# Tuning a minibinder against a Vagococcus DNA replication protein

Target, a Vagococcus DNA replication protein (possibly a single domain): MARVLSVIESSVLNLVPQGMDNRRNLKEIASLIDLDMRSIQEIINRLISYGVPICAFRGNNQSGVYIPTNQEELRLGTRAVKSQIKEMMIRVDRVEKADLINWKSAVVTTKQSELEV

Starting minibinder, 89 residues: MDPDLERELRRLADRIGDRRLRRFARREIRRLAGVDPSSAEYFDILVYFYAGVYRYAGAVPPDSRDGRAAEAMLEVMMTLFMQFEIRNL

The predicted pose of the binder on its target:
């Protein structure tokens, strides 16, 4: 059964642009609706929990939210988060498998070469 | 934690037949529910929880009952990670 959105949820959803290149800053959405940032973040997160495919993109001072318009944009919006999680799990596995007794014998420290004197 | 996603995680955990995984999932859900969802501690717990379920999903047939439940939990946790990103955007 389809979920009926509240008036404010509908208003916020209408302000989230389609397409990653059209992404909109959360401060702009908050200003347009006259709500604070925390309220906008909570509303967006409720929409996400309802299954609305809202993604975030962090670019050089051009962070924002959007709805993907194709499978590539969708994969990019979730792939970055998935990749970050996998990287953290690999690091944890490496540390957990380290030989606490003998790790020093596996490395040799390097000193910077000195000029001929 | 998002109450709708918490409810879904609890529902999935209750369907897991493997007692060790079910107990692990229930514990981590309680930990997430008790922590500020914008905090670094929340993120750390979520990564730990995700890693545990991920390892289990790789160790069982993907089309098994518990394999499907584990995959569904990973999808819900991915949504929790996306919500965390929004809170810190």
């Amino acid at each position: 059964m389809a979920r009926v959105l509240s008036v404010i949820e509908s208003s916020v959803l209408n302000l989230v642009p389609q397409g990653m290149d059209n992404r909109r800053n959360l401060k702009e959405i908050a200003s347009l609706i006259d709500l604070d940032m925390r309220s906008i973040q909570e509303i967006i997160n409720r929409l996400i929990s309802y299954g609305v495919p809202i993604c975030a993109f962090r670019g050089n001072n051009q962070s924002g939210v959007y709805i993907p318009t194709n499978q590539e944009e969708l994969r990019l919006g979730t792939r970055a988060v998935k990749s970050q999680i996998k990287e953290m799990m690999i690091r944890v596995d490496r540390v957990e498998k380290a030989d606490l007794i003998n790790w020093k014998s596996a490395v040799v420290t390097t000193k910077q070469s000195e000029l001929e004197v | 934690m998002d109450p709708d996603l918490e409810r879904e995680l609890r529902r999935l955990a209750d369907r897991i037949g493997d007692r060790r995984l079910r107990r692990f999932a229930r514990r981590e859900i309680r930990r997430l529910a008790g922590v500020d969802p914008s905090s670094a501690e929340y993120f750390d717990i979520l990564v730990y929880f995700y890693a545990g379920v991920y390892r289990y999903a790789g160790a069982v047939p993907p089309d098994s009952r518990d394999g499907r439940a584990a995959e569904a939990m990973l999808e819900v946790m991915m949504t929790l990670f996306m919500q965390f990103e929004i809170r810190n955007l």

The site had two main parts. Target V81, I85, M88 and M89 offered a hydrophobic helical surface to binder helices 3 and 4. The end of binder helix 4 lay against target Q41 and N45 and reached the strand bearing A56 and R58, while the binder's N-terminus sat near target R3 and S49.

All structures and binding changes here were computed from modelled interfaces, not measured. Each trial made two substitutions in the baseline, the best design up to that point. Substituted residues always belong to the binder, and the residues they touch belong to the target.

## The two termini and the helical surface

Trial 1 combined D4G and N88W. D4 had formed a salt bridge with target R3, and N88 a backbone hydrogen bond to target R58. As a result of these substitutions, predicted affinity fell. Tryptophan kept the backbone bond, but glycine lost the salt bridge and may also have loosened helix 1.

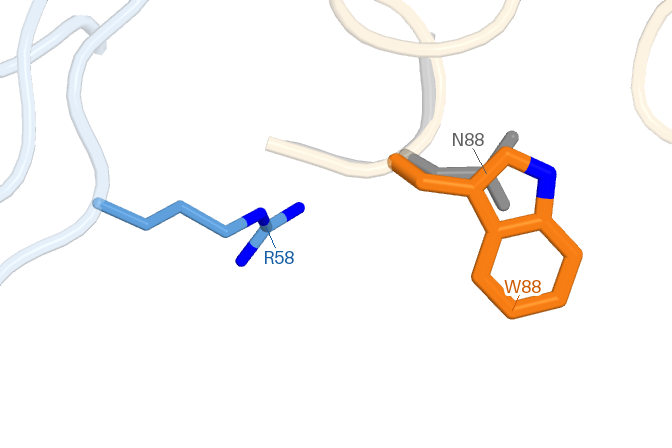
N88W beside target R58, with the old side chain gray, the new one orange and target residues blue. In every panel, a dashed line is a polar contact in that particular model; some don't hold up in repeat predictions, and the text doesn't count them.

Trial 2 paired L5I with R87E. L5 had rested on target S49, and the R87 backbone had bonded to target Q41. This variant was predicted to be a weaker binder than the baseline. E87 added a salt bridge to target R38 and a hydrogen bond to N45, while I5 made no steady contact. Exposed polar bonds compete with water, so they may not have repaid that loss.

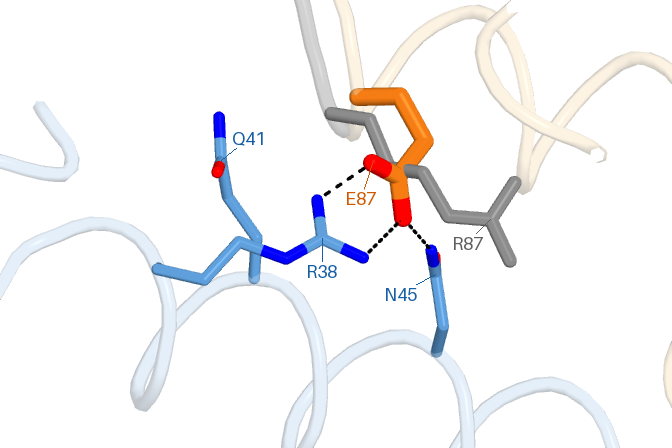
R87E with target R38, Q41 and N45.

Trial 3 introduced R55K and M78F. R55 had only grazed target E96, and M78 had lain against target K82 and I85. Predicted affinity improved, and the pair became part of the baseline. K55 formed a salt bridge with E96, and F78 extended its packing to target T78 and V81. The broad ring probably covered more hydrophobic surface, though either substitution could have driven the gain.

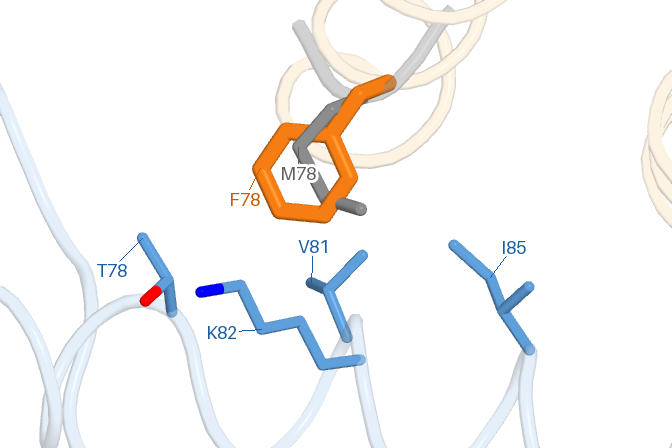
M78F with target T78, V81, K82 and I85.

Trial 4 tested D2L and R87Y. In the baseline, D2 only brushed target N45 and S49, and R87 had its backbone bond to target Q41. The pair made a better predicted binder and was carried forward. L2 settled against target N45 and R46, Y87 lay across target R38, Q41 and E42, and binder D36 gained a salt bridge with R38. Both new side chains plausibly exploited the carbon-rich stems of polar residues.

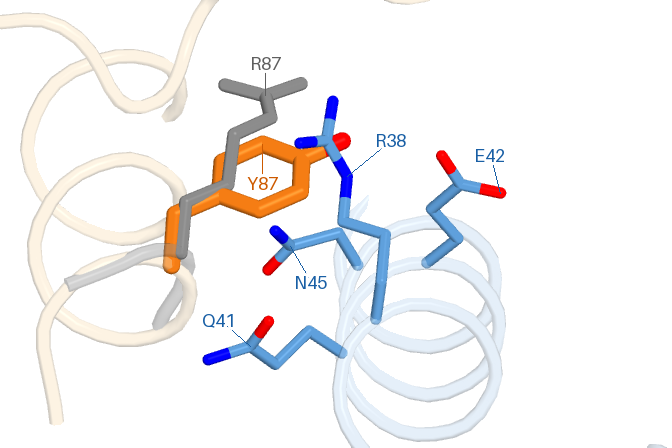
R87Y with target R38, Q41, E42 and N45.

## Helix 3 and the end of helix 4

Trial 5 combined A51I and I86N. A51 had scarcely reached target M89, while I86 had nestled among target Q41, I44, N45 and I48. With these in place, the binder appeared to underperform the baseline in the model. I51 packed against target M89 and V92, but N86 traded its side-chain packing for a hydrogen bond to N45. A polar group in that partly hydrophobic recess was the likelier liability.

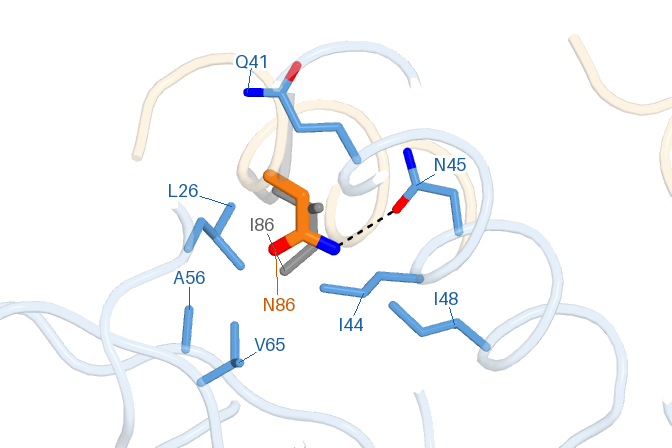
I86N among target residues including Q41, I44, N45 and I48.

Trial 6 repeated A51I, now with Q83D. Q83 had packed against target N45 and hydrogen-bonded to both N45 and S49. The predicted interaction roughly matched the baseline's, so neither substitution was kept. I51 again reached M89 and V92, while D83 kept its packing and backbone bond to N45 but lost the side-chain bonds. The effects may have cancelled, and the comparison strengthened the case against I86N in trial 5.

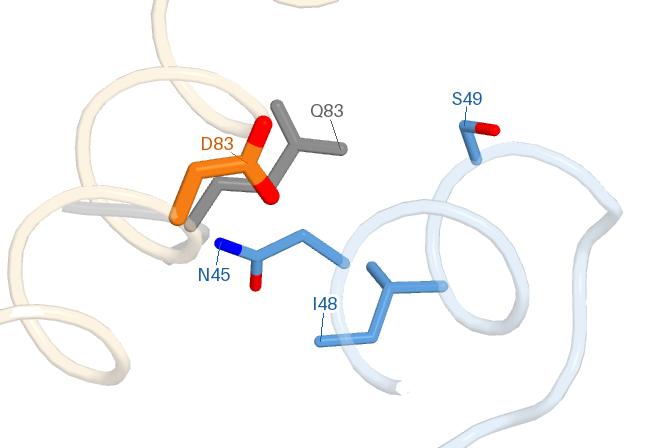
Q83D with target N45, I48 and S49.

Trial 7 made A51G and L89A. A51 had little contact with target M89, whereas L89 sat among target L26, A56, R58 and G64. Predicted affinity dropped sharply. A89 reached only L26, and binder N88 lost its bond to R58. Shrinking the terminal side chain probably left a pocket underfilled, and glycine may have destabilized helix 3.

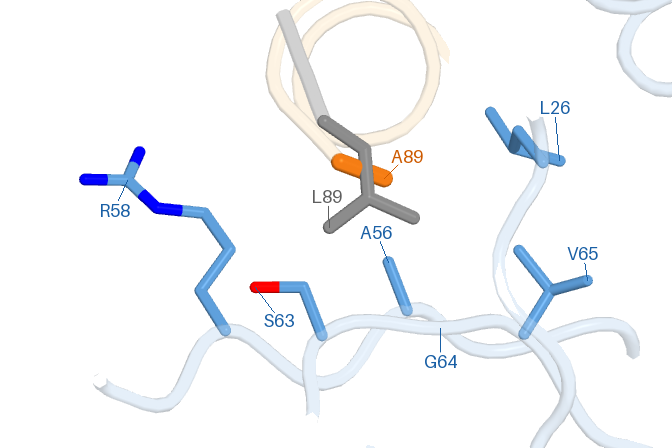
L89A among target residues including L26, A56, R58 and G64.

Trial 8 paired F43E with Q83Y. F43 had covered target Q84 and M88, and Q83 had bonded to target N45 and S49. The variant was predicted to be a far weaker binder. E43 touched only M88, Y83 reached target I48 but lost the side-chain hydrogen bonds, and binder L2 lost its packing. A charge beside the hydrophobic surface, crowding by tyrosine, or both could have been responsible.

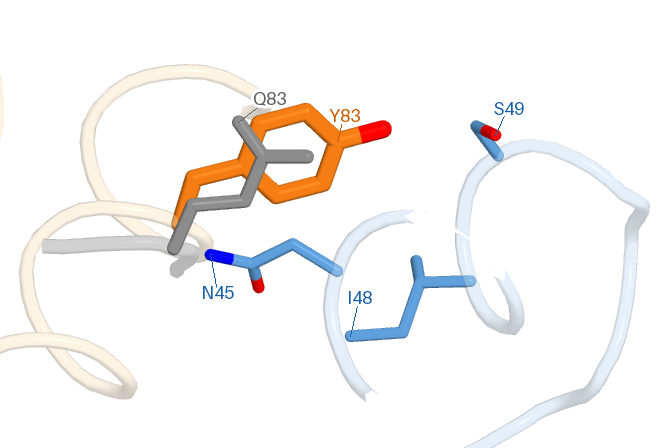
Q83Y with target N45, I48 and S49.

Trial 9 tried F43Y and F84H. F43 had lain on target Q84 and M88, while F84 had no steady partner. Predicted affinity was essentially unaltered, and the baseline stayed. Y43 only skimmed those residues and H84 made no steady contact, suggesting that both positions could accept another ring.

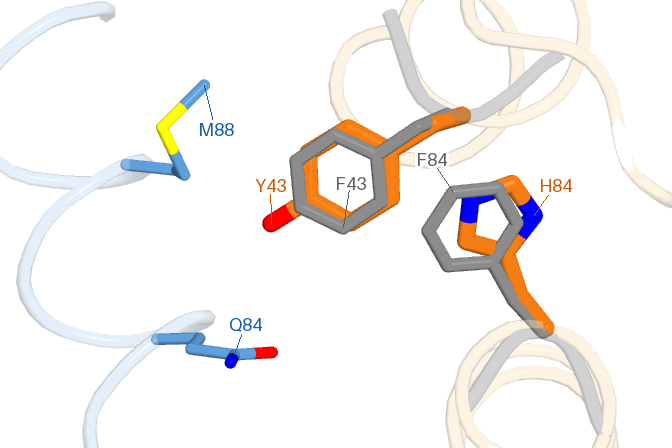
F43Y and F84H with target Q84 and M88.

Trial 10 combined V47A and A51V. V47 had touched target M88, and A51 had hardly met target M89. Relative to the baseline, the pair made a better predicted binder and was adopted. A47 retained M88, V51 engaged M89 and V92, and binder F81 and M82 gained target M88 and C55, respectively. Shifting bulk one turn along helix 3 may have let the helices seat more closely.

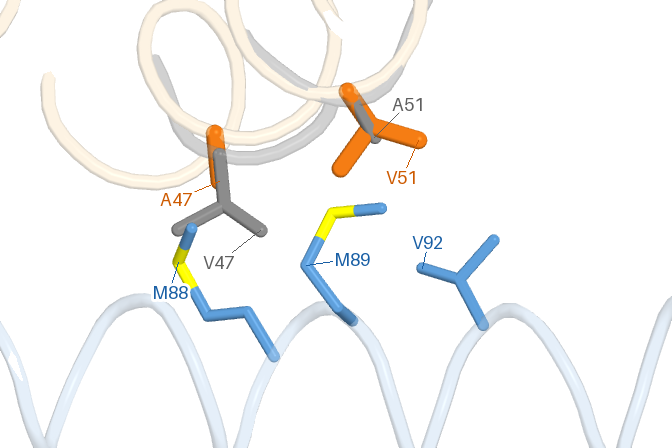
A51V and V47A with target M88, M89 and V92.

## The hydrophobic centre and its rim

Trial 11 introduced Y50V and F81I. Y50 had packed against target I85, and F81 against target V81, I85 and M88. The binder appeared to fall far short of the baseline in the model. V50 touched M88 instead, and I81 kept the old partners while adding target Q84. Those contacts hardly explained the drop, but smaller, branched side chains may have filled the space less well than rings.

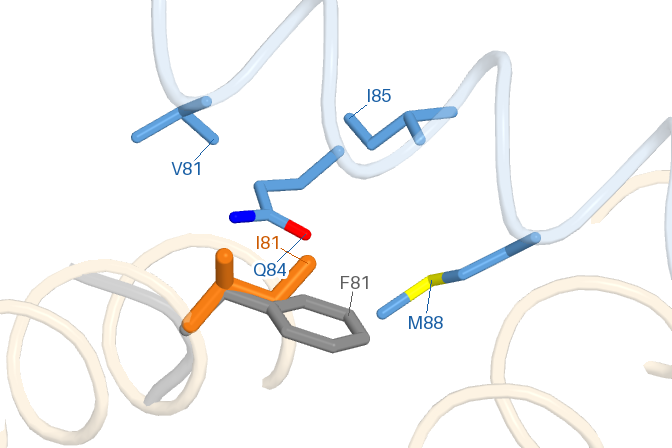
F81I with target V81, Q84, I85 and M88.

Trial 12 made A47T and L89R. A47 had rested on target M88, and L89 had occupied the pocket by target L26 and R58. The predicted interaction was far weaker than the baseline's. No reliable bound structure emerged, so new contacts could not be read. Placing arginine beside target R58 was a plausible but unconfirmed cause.

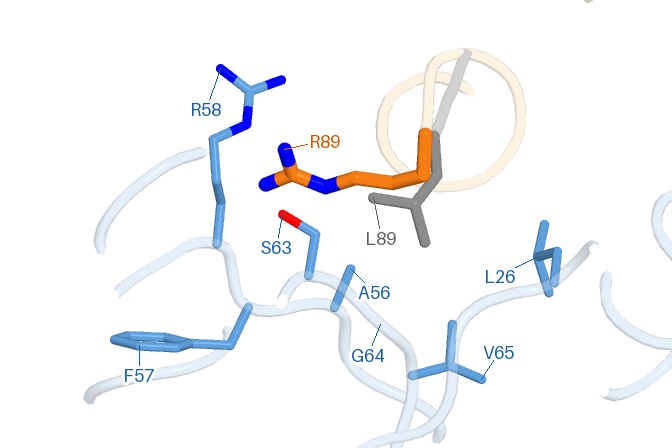
L89R with target residues including L26, A56 and R58.

Trial 13 paired Q83T with E85Y. Q83 had bonded to target N45 and S49, and E85 had touched target A56. Affinity was predicted to be neither gained nor lost, and the pair was set aside. T83 gave up the side-chain bonds but reached target I48, while Y85 added target R58, A80 and V81. Extra packing may simply have balanced the lost bonds.

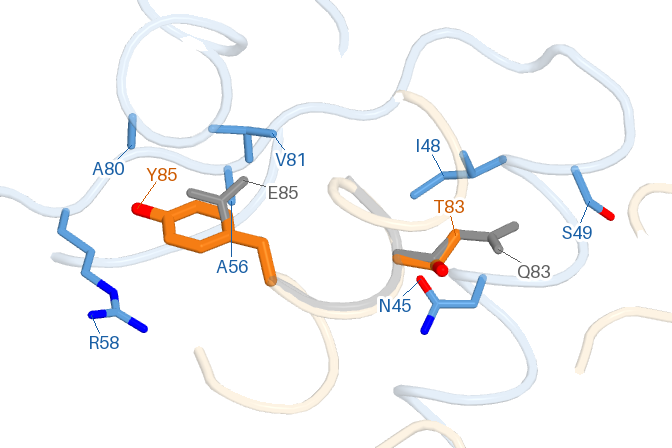
E85Y and Q83T with target residues including N45, I48, A56, R58 and V81.

Trial 14 tested P37I and Y87V. P37 had grazed target R38, and Y87 had spanned target R38, Q41 and E42. This variant was a weaker predicted binder. I37 remained peripheral, and V87 kept only the backbone bond to Q41. Losing the ring's coverage was the likely cost, consistent with trial 4.

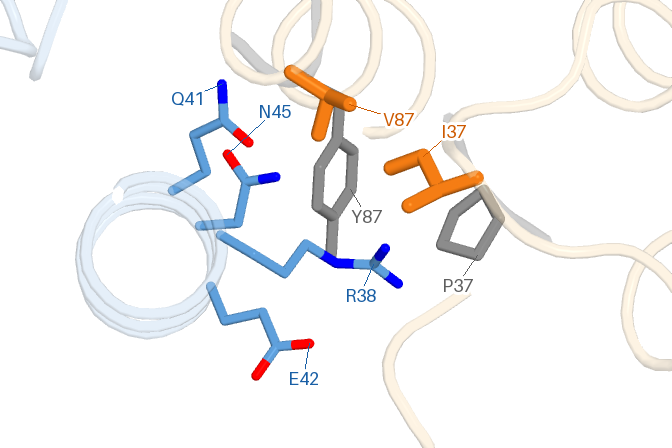
Y87V and P37I with target R38, Q41, E42 and N45.

Trial 15 combined L5K and M82E. L5 had touched target S49, and M82 had packed against target C55, T78 and V81. Predicted affinity was compromised. K5 still reached S49, but E82 held only V81, and binder D4 lost its salt bridge. A carboxylate probably suited this largely nonpolar hollow poorly.

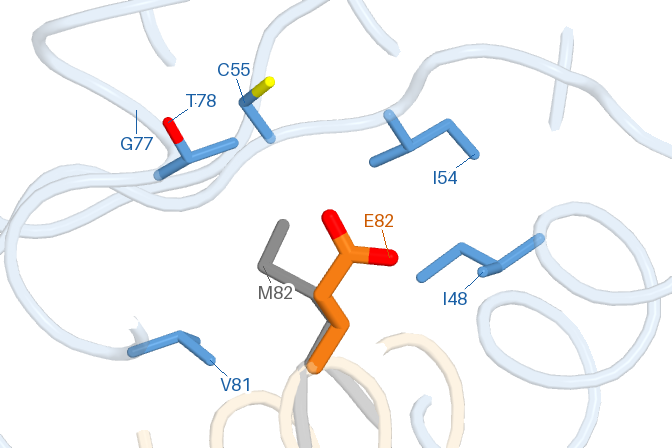
M82E among target residues including C55, T78 and V81.

Trial 16 introduced Y54L and F78Y. Y54 had met target M89, and F78 had covered target T78, V81, K82 and I85. The pair made a much poorer predicted binder. Both positions kept their partners, so their contacts did not explain the result. Elsewhere, binder D4, M82 and Q83 lost contacts, hinting at a shifted fit.

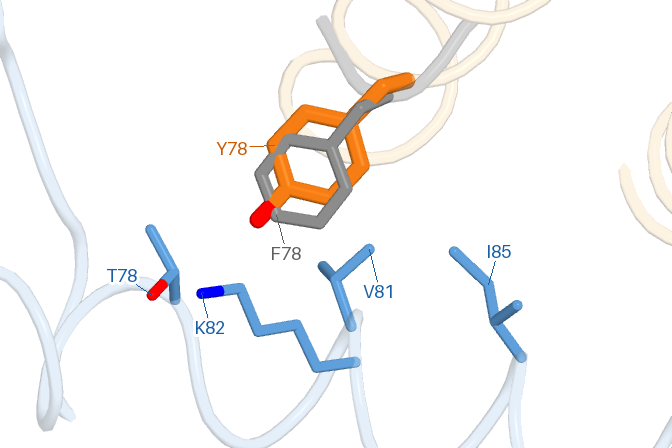
F78Y with target T78, V81, K82 and I85.

## The C-terminal pocket and helix 3

Trial 17 made V51I and L89Y. V51 had packed against target M89 and V92, and L89 against target L26, A56, R58 and G64. The binder appeared to match the baseline in the model, and neither substitution was retained. I51 added target M88. Y89 left A56 and R58, reached target M37, and hydrogen-bonded to N25 and the backbones of S63 and G64, apparently a comparable way to occupy the site.

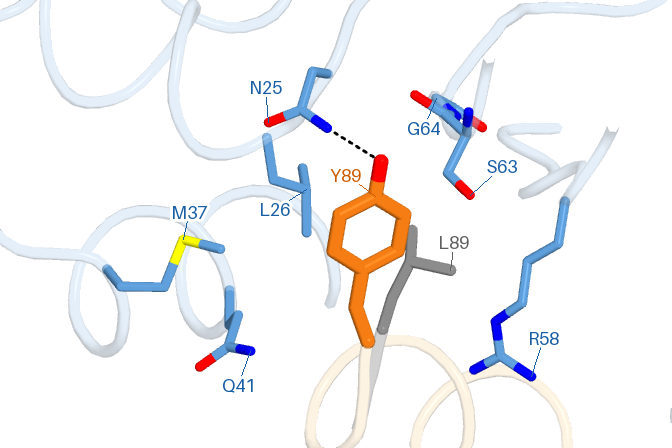
L89Y with target residues including N25, L26, M37, S63 and G64.

Trial 18 paired F43P with F81L. F43 had touched target Q84, and F81 had covered target V81, I85 and M88. The predicted interaction was much weaker than the baseline's. P43 scarcely met Q84, and L81 lost M88. Proline may have distorted helix 3, and, as in trial 11, an aliphatic residue may have been a poor stand-in for F81.

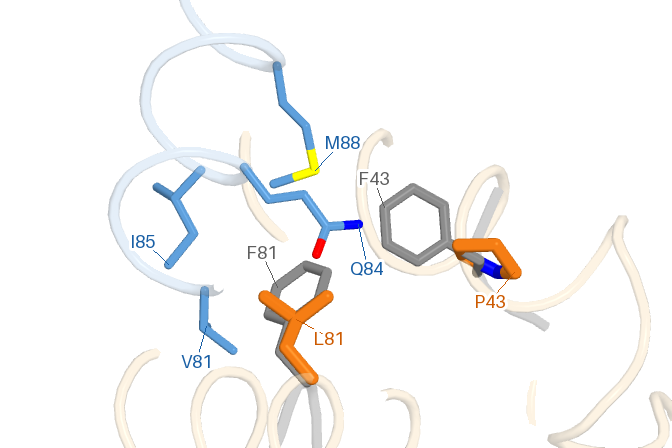
F81L and F43P with target V81, Q84, I85 and M88.

Trial 19 combined G58A and N88Q. G58 had no steady partner, and N88 had its backbone bond to target R58. Predicted affinity barely moved, and the baseline stood. A58 made no steady contact and Q88 kept the bond, as expected for an interaction made through the main chain.

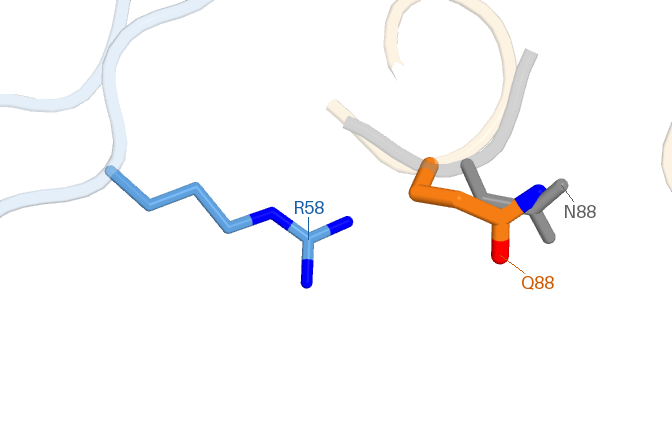
N88Q with target R58.

## What the target wants

The best design came from trial 10 and carried D2L, V47A, A51V, R55K, M78F and R87Y. It had a confidently modelled interface and was predicted to bind far better than the starting design.

Its sequence: MLPDLERELRRLADRIGDRRLRRFARREIRRLAGVDPSSAEYFDILAYFYVGVYKYAGAVPPDSRDGRAAEAMLEVMFTLFMQFEIYNL

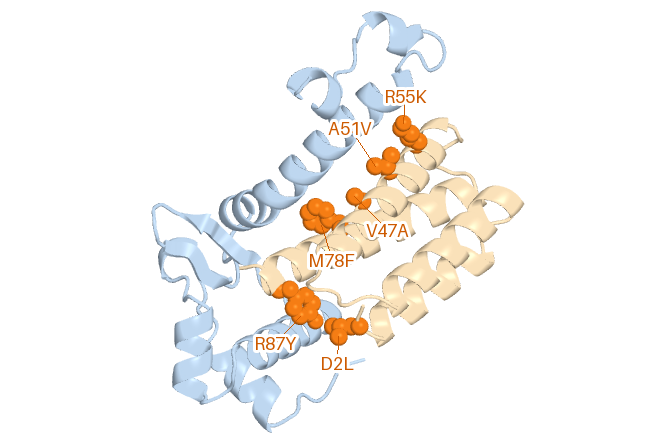
The final complex, with the target pale blue, the binder pale orange and side chains that differ from the start as orange spheres.

Because substitutions came in pairs, individual preferences remain inferences. The predictions favored close hydrophobic coverage of the target helix running from T78 to V92. On the binder, that meant phenylalanine at 78 and 81, methionine at 82, tyrosine at 50 and 54, and alanine at 47 beside valine or isoleucine at 51.

Around target Q41 and N45, they favored binder I86, a broad ring at 87 and leucine at 2. The pocket by target L26 called for a large, uncharged residue at binder position 89, either leucine or tyrosine. Salt bridges from binder D4, D36 and K55 to target R3, R38 and E96 framed the interface, while binder positions 58, 83, 84 and 88 allowed some variation.

The predictions argued against charged or polar side chains in hydrophobic recesses, shrinking the main packing residues, and introducing glycine or proline into helices. Added contacts alone did not guarantee better predicted binding.